A methionine on one of the target's helices is the landmark of this binding site, with three side chains of the starting nanobody gathered against it. The target is a death domain-containing protein from the sponge Amphimedon queenslandica. Every structure and outcome here comes from computation, and none has been checked by experiment.

Target sequence: MESHLDSRPSLAELMREVCLTAEWHHIGVMLDLDPDKLNAIHHSTTSVSDKTSDMYKLWLDSKPQATRRQLVEVLESMDLNRKALDYKKYLKGKITSFA

Starting nanobody: QVQLQESGGGLVQAGGSLRLSCAASGSIISINSAGWYRQAPGKQRELVAAILRTGIAYYANSVKGRFTISRDNAANTVYLQMNSLKPEDTAVYYCNVKVRVSGFVTYNYWGQGTQVTVSS

Numbering runs sequentially along each chain, without an antibody scheme. That methionine is target Met30, met by binder Leu52, Ile56 and Tyr58 in the CDR2 loop. Each step makes one or two replacements in the parent, the best binder so far.

What is the call on Lys98Asn: keep, cut, or indifferent?

Prediction: Cut; modelled binding worsens. In CDR3, Lys98 lies against target Glu76 and forms a salt bridge with target Asp79. Shorter, neutral asparagine probably cannot do that job, though the variant has no reliable pose to inspect.

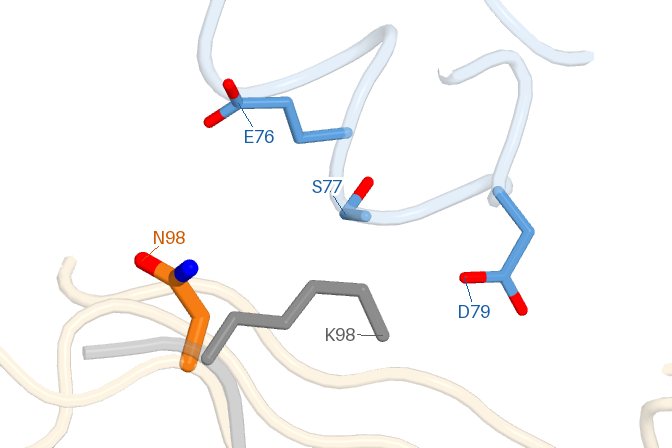
Lys98Asn overlaid on the parent's pose near target Glu76, Ser77 and Asp79, with the old side chain gray, the new one orange and target residues blue. These views use one predicted model apiece and draw its polar contacts as dashes; the discussion ignores those that don't recur across predictions.

How does Gly103Lys alter the interaction with the target?

Prediction: It weakens it. The backbone of Gly103, in CDR3, hydrogen-bonds to target Glu2. The variant cannot be placed with confidence, but a positive charge near target Arg69 is a plausible liability.

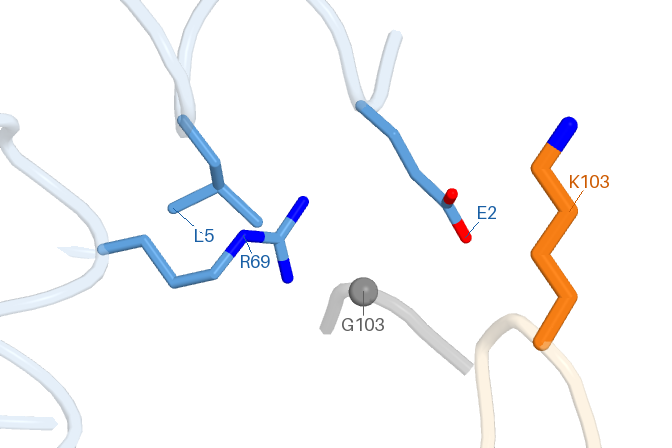
Gly103Lys overlaid on the parent's pose, with target Glu2, Leu5 and Arg69.

Is Gly103Asp + Phe104Trp the better binder here?

Prediction: Yes, it is expected to bind better, and becomes the parent. Asp103 trades the backbone bond to target Glu2 for a salt bridge with Arg69 and contact with Leu5. Trp104, like the phenylalanine, rests against target Leu5, Lys88, Leu91 and Lys92; it loses Ile95 but adds Met1 and a backbone hydrogen bond to Lys88. Paired charges and a broader ring could both help.

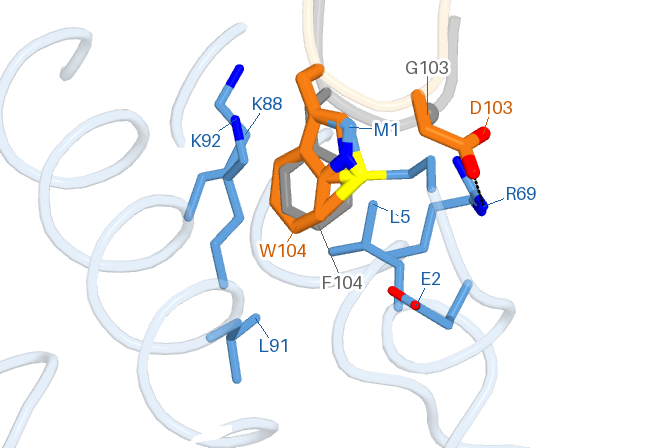
Gly103Asp + Phe104Trp with target Met1, Glu2, Leu5, Arg69, Lys88, Leu91 and Lys92.

Should we expect Ile29Ser to leave binding intact, or change it?

Prediction: Change it, for the better, so Ser29 carries forward. Neither side chain at this CDR1 position steadily touches the target. Elsewhere, binder Leu47 and Tyr58 gain contact with target Met78, while binder Asn32 and Lys98 leave target Glu73 and Ser77, respectively. The benefit may be indirect.

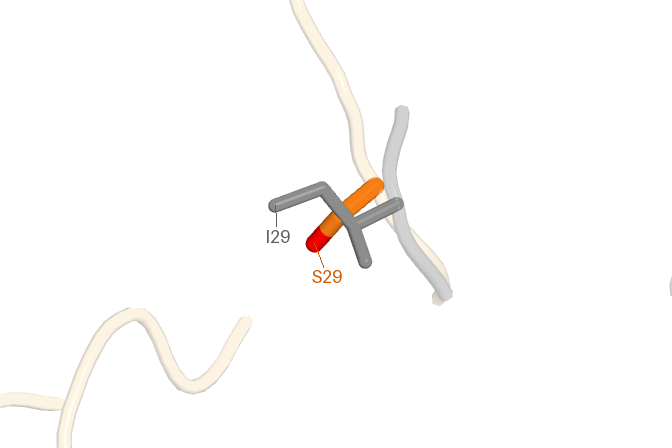
Ile29Ser, with no target residue close enough to draw.

Keep, cut, or indifferent on Ile56Gly + Asp103Gly?

Prediction: Cut; computed binding worsens. Ile56 covers target Met30 and Asp32, whereas glycine only grazes Met30. Gly103 recovers the backbone bond to target Glu2 but gives up the Arg69 salt bridge, and binder Thr106 leaves target Glu76. Either missing side chain could be responsible.

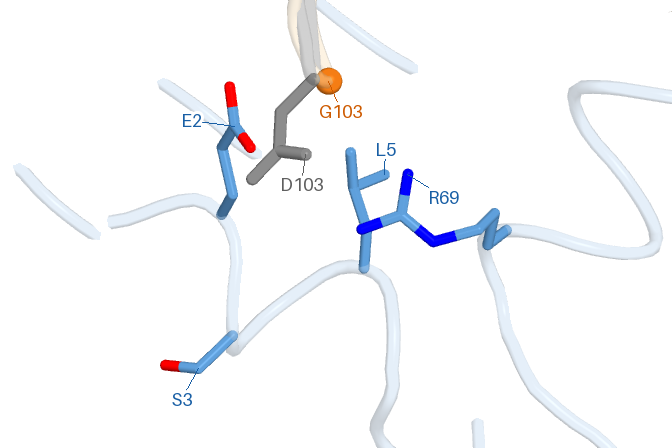
Asp103Gly with target Glu2, Ser3, Leu5 and Arg69.

What does Arg100Asn do to the interaction?

Prediction: It leaves it about the same, and the parent stays. In CDR3, Arg100 forms a salt bridge with target Glu73 but also sits near positive target Arg69. Asparagine only brushes target Glu73 and Glu76, while binder Asn32 returns to Glu73. Losing an attraction and a repulsion together may roughly cancel.

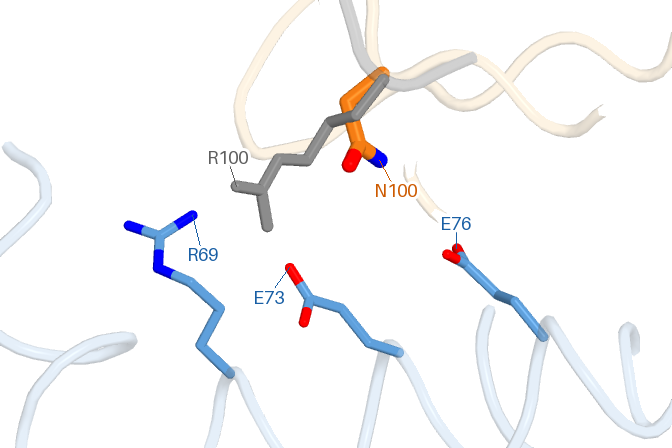
Arg100Asn with target Arg69, Glu73 and Glu76.

Does Ile56Asn make a better binder?

Prediction: Yes, modelled binding improves, and Asn56 joins the parent. It keeps isoleucine's contacts with target Met30 and Asp32, while the binder's framework Tyr37 gains a hydrogen bond to target Asp79. A similarly sized polar amide plausibly suits the neighboring aspartate better than a hydrocarbon does.

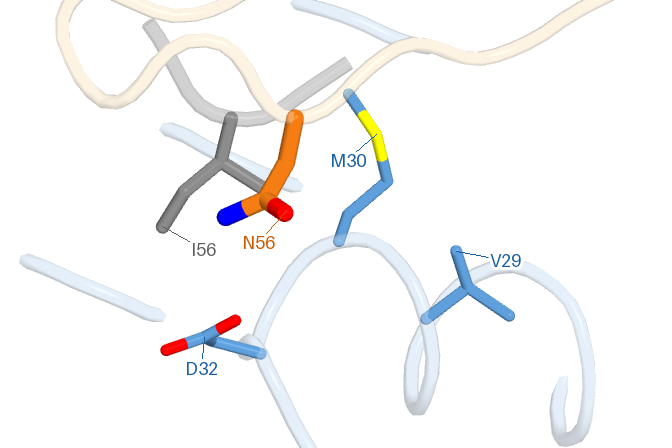
Ile56Asn with target Val29, Met30 and Asp32.

Will Ser102His change binding or leave it intact?

Prediction: Leave it intact, so Ser102 stays. Neither residue makes lasting contact with the target from this CDR3 position. Binder Ser33 picks up target Ser77, with no evident benefit.

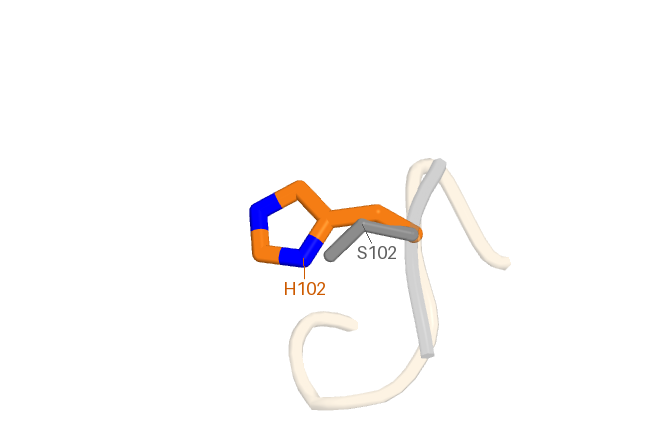
Ser102His, with no target residue within drawing range.

What is the call on Ala57Thr + Trp104Leu: keep, cut, or indifferent?

Prediction: Cut; expected binding is far worse. Ala57 only skims target Val29 and Met30, but Trp104 spreads across target Leu5, Lys88, Leu91, Lys92 and Ile95. Leucine may be too small for that patch, although the variant has no dependable pose and the threonine could share the blame.

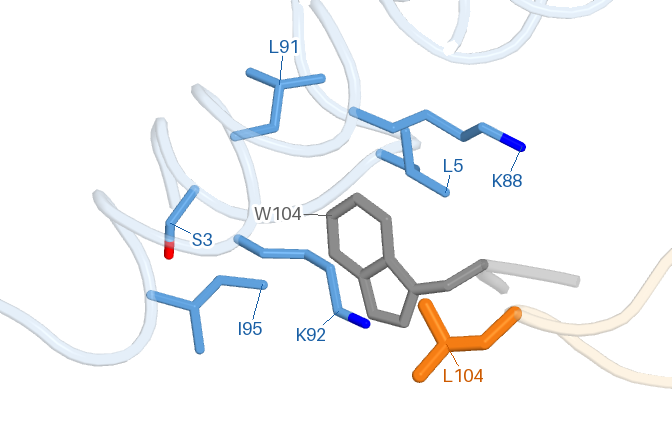
Trp104Leu overlaid on the parent's pose, with target Leu5, Lys88, Leu91, Lys92 and Ile95.

How does Asn56Met + Asp103Trp affect the interaction?

Prediction: It greatly diminishes it. Met56 keeps target Asp32 but loses Met30. Trp103 gives up the salt bridge to target Arg69 and occupies the Leu5, Lys88, Leu91 and Lys92 patch, while binder Trp104 loses target Leu5 and gains Lys89. The two rings may be competing for one surface. Binder Tyr37 and Arg100 also lose their bonds to target Asp79 and Glu73.

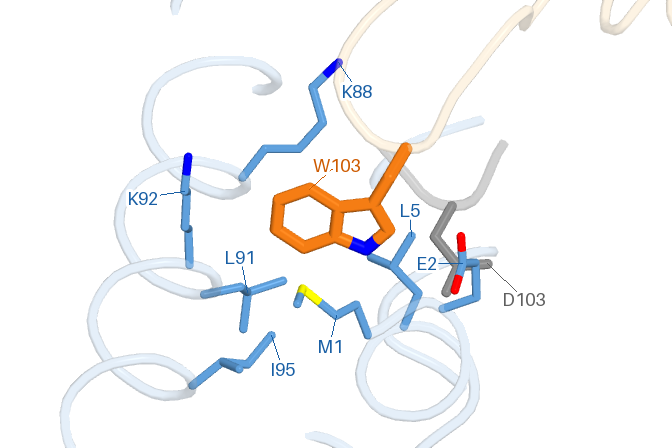
Asp103Trp with target Met1, Glu2, Leu5, Lys88, Leu91, Lys92 and Ile95.

Is the Ala50Tyr variant the better binder?

Prediction: No, it is computed to be far worse. In CDR2, Ala50 lightly touches target Met30 and Ser77. There is probably no room for a tyrosine ring, though no trustworthy pose emerges to confirm this.

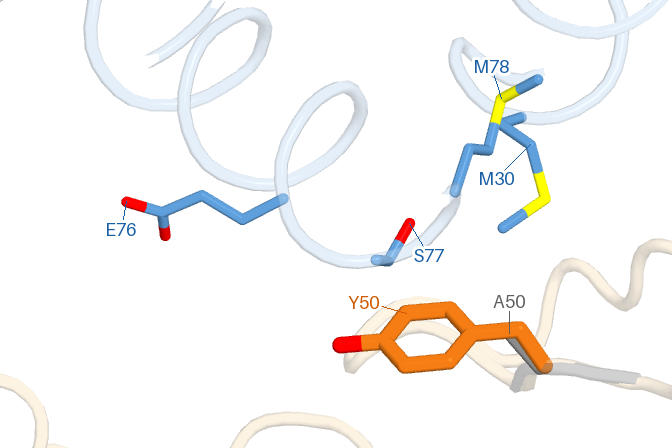
Ala50Tyr overlaid on the parent's pose, with target Met30, Glu76, Ser77 and Met78.

Should we expect Leu52Ile + Asn56Gly to leave binding intact, or change it?

Prediction: Change it, much for the worse. Ile52 retains target Met30 and adds Val74, but Gly56 loses target Asp32 and scarcely reaches Met30. Binder Tyr58 leaves target Met78, while binder Asn32 gains target Glu73. Both variants with Gly56 fare poorly, which casts suspicion on it, though neither isolates it.

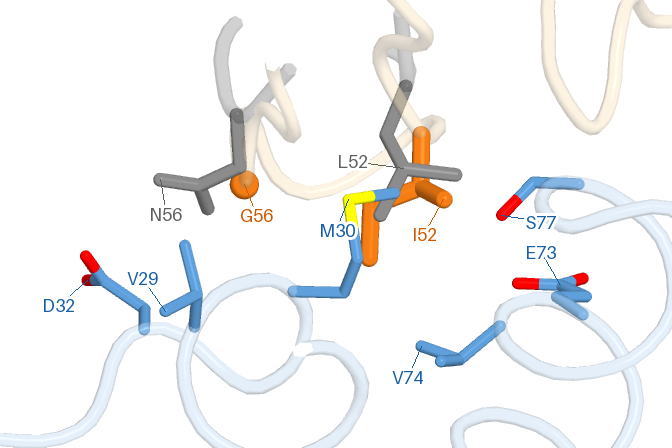
Leu52Ile + Asn56Gly with target Val29, Met30, Asp32, Glu73, Val74 and Ser77.

Keep, cut, or indifferent on Ser102Thr?

Prediction: Indifferent; modelled binding is flat and the parent stands. Like serine and histidine, threonine finds no steady partner on the target, which may explain the tolerance here. Binder Ala50 settles against target Ser77 to little effect.

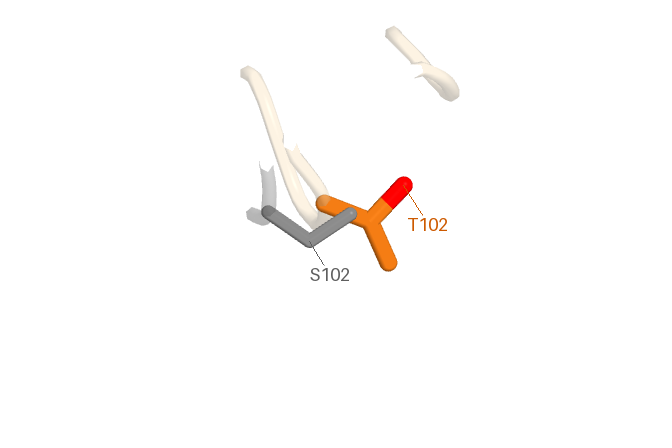
Ser102Thr, with no target residue near enough to show.

How does Ala34Met + Asn108Pro alter the interaction?

Prediction: It enhances it, and both replacements carry forward. Neither position, in CDR1 and CDR3 respectively, holds a target contact before or after. Binder Asn32 and Ser33 gain target Glu73 and Ser77, while binder Arg100 loses its salt bridge to Glu73. These contacts do not readily explain the gain; methionine might fill space within the nanobody, or proline might stiffen its loop.

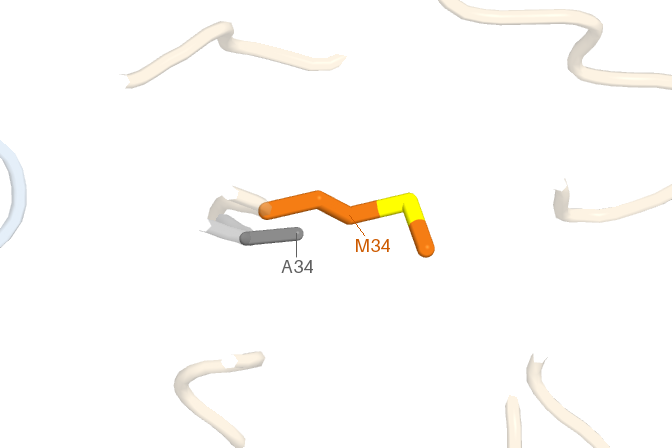
Ala34Met, with no target residue close enough to draw.

Does Asp103Ile + Trp104Phe bind better than the parent?

Prediction: No, it is expected to bind worse. Phe104 keeps all of tryptophan's contacts, including the backbone bond to target Lys88. Ile103 touches target Met1 and Glu2 but cannot form the salt bridge to Arg69. That loss seems the likelier cause, although the smaller ring may contribute.

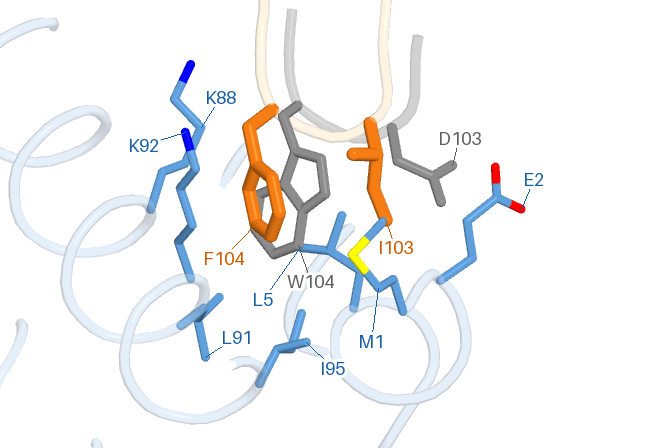
Asp103Ile + Trp104Phe with target Met1, Glu2, Leu5, Lys88, Leu91, Lys92 and Ile95.

Will Tyr59His leave binding intact, or change it?

Prediction: Leave it intact, and Tyr59 stays. Either ring at this CDR2 position merely grazes target His26, so there seems little to gain or lose.

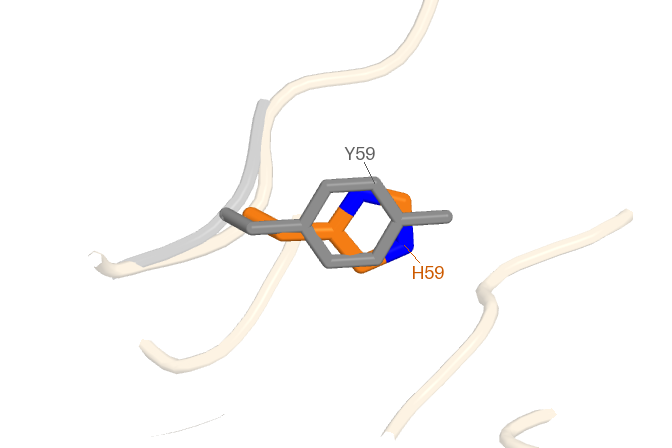
Tyr59His, with no target residue within drawing range.

What is the call on Tyr58Trp: keep, cut, or indifferent?

Prediction: Indifferent; computed binding holds level, so Tyr58 remains. Both rings lie against target His26, Met30 and Met78. Tryptophan adds a hydrogen bond to His26, but binder Asp103 comes near the like-charged target Asp6, perhaps offsetting it.

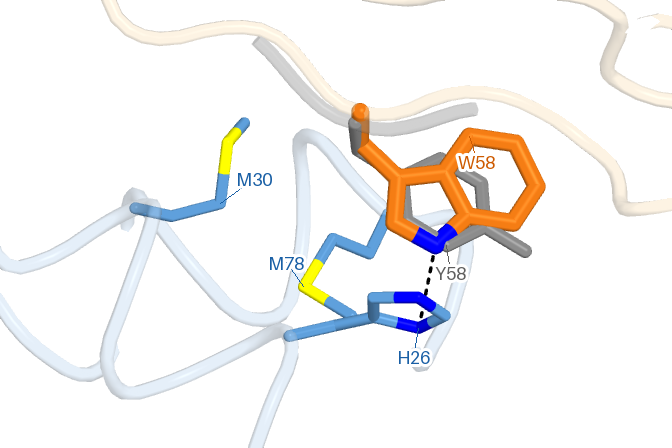
Tyr58Trp with target His26, Met30 and Met78.

The best design overall carries Ile29Ser + Ala34Met + Ile56Asn + Gly103Asp + Phe104Trp + Asn108Pro. It is predicted to bind far better than the starting nanobody, with moderate confidence in its modelled interface.

Final sequence: QVQLQESGGGLVQAGGSLRLSCAASGSISSINSMGWYRQAPGKQRELVAAILRTGNAYYANSVKGRFTISRDNAANTVYLQMNSLKPEDTAVYYCNVKVRVSDWVTYPYWGQGTQVTVSS

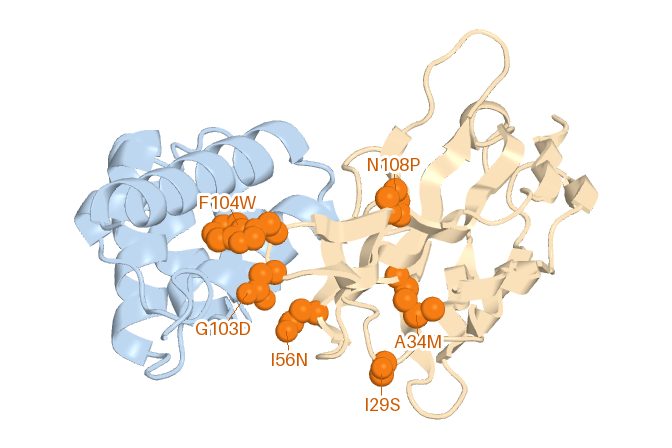
The final complex, with the target pale blue, the binder pale orange and side chains that differ from the start as orange spheres.

So what does this target want? In CDR3, the predictions favor an acid beside a large aromatic: Asp103 to pair with target Arg69, and Trp104 to cover the nonpolar surface offered by target Leu5, Leu91, Ile95 and the stems of Lys88 and Lys92. They also favor keeping the long, positive Lys98 against target Glu76, where binder Thr106 adds a hydrogen bond.

Around target Met30, the favored binder has nonpolar Leu52, an aromatic at 58, a small residue at 50 and polar Asn56, which ends up hydrogen-bonded to target Asp32. Framework Tyr37 and Leu47 extend the interface over target Met78 and Asp79. Away from direct contact, binder Ser29 and the Met34 and Pro108 pair are favored, while the replacements tried at 59, 100 and 102 make little difference.

The predictions argue against bulk at binder position 50, lysine at 103 and asparagine at 98. Glycine at 56, hydrophobic residues at 103 and leucine at 104 also look best avoided, though that evidence comes only from paired replacements.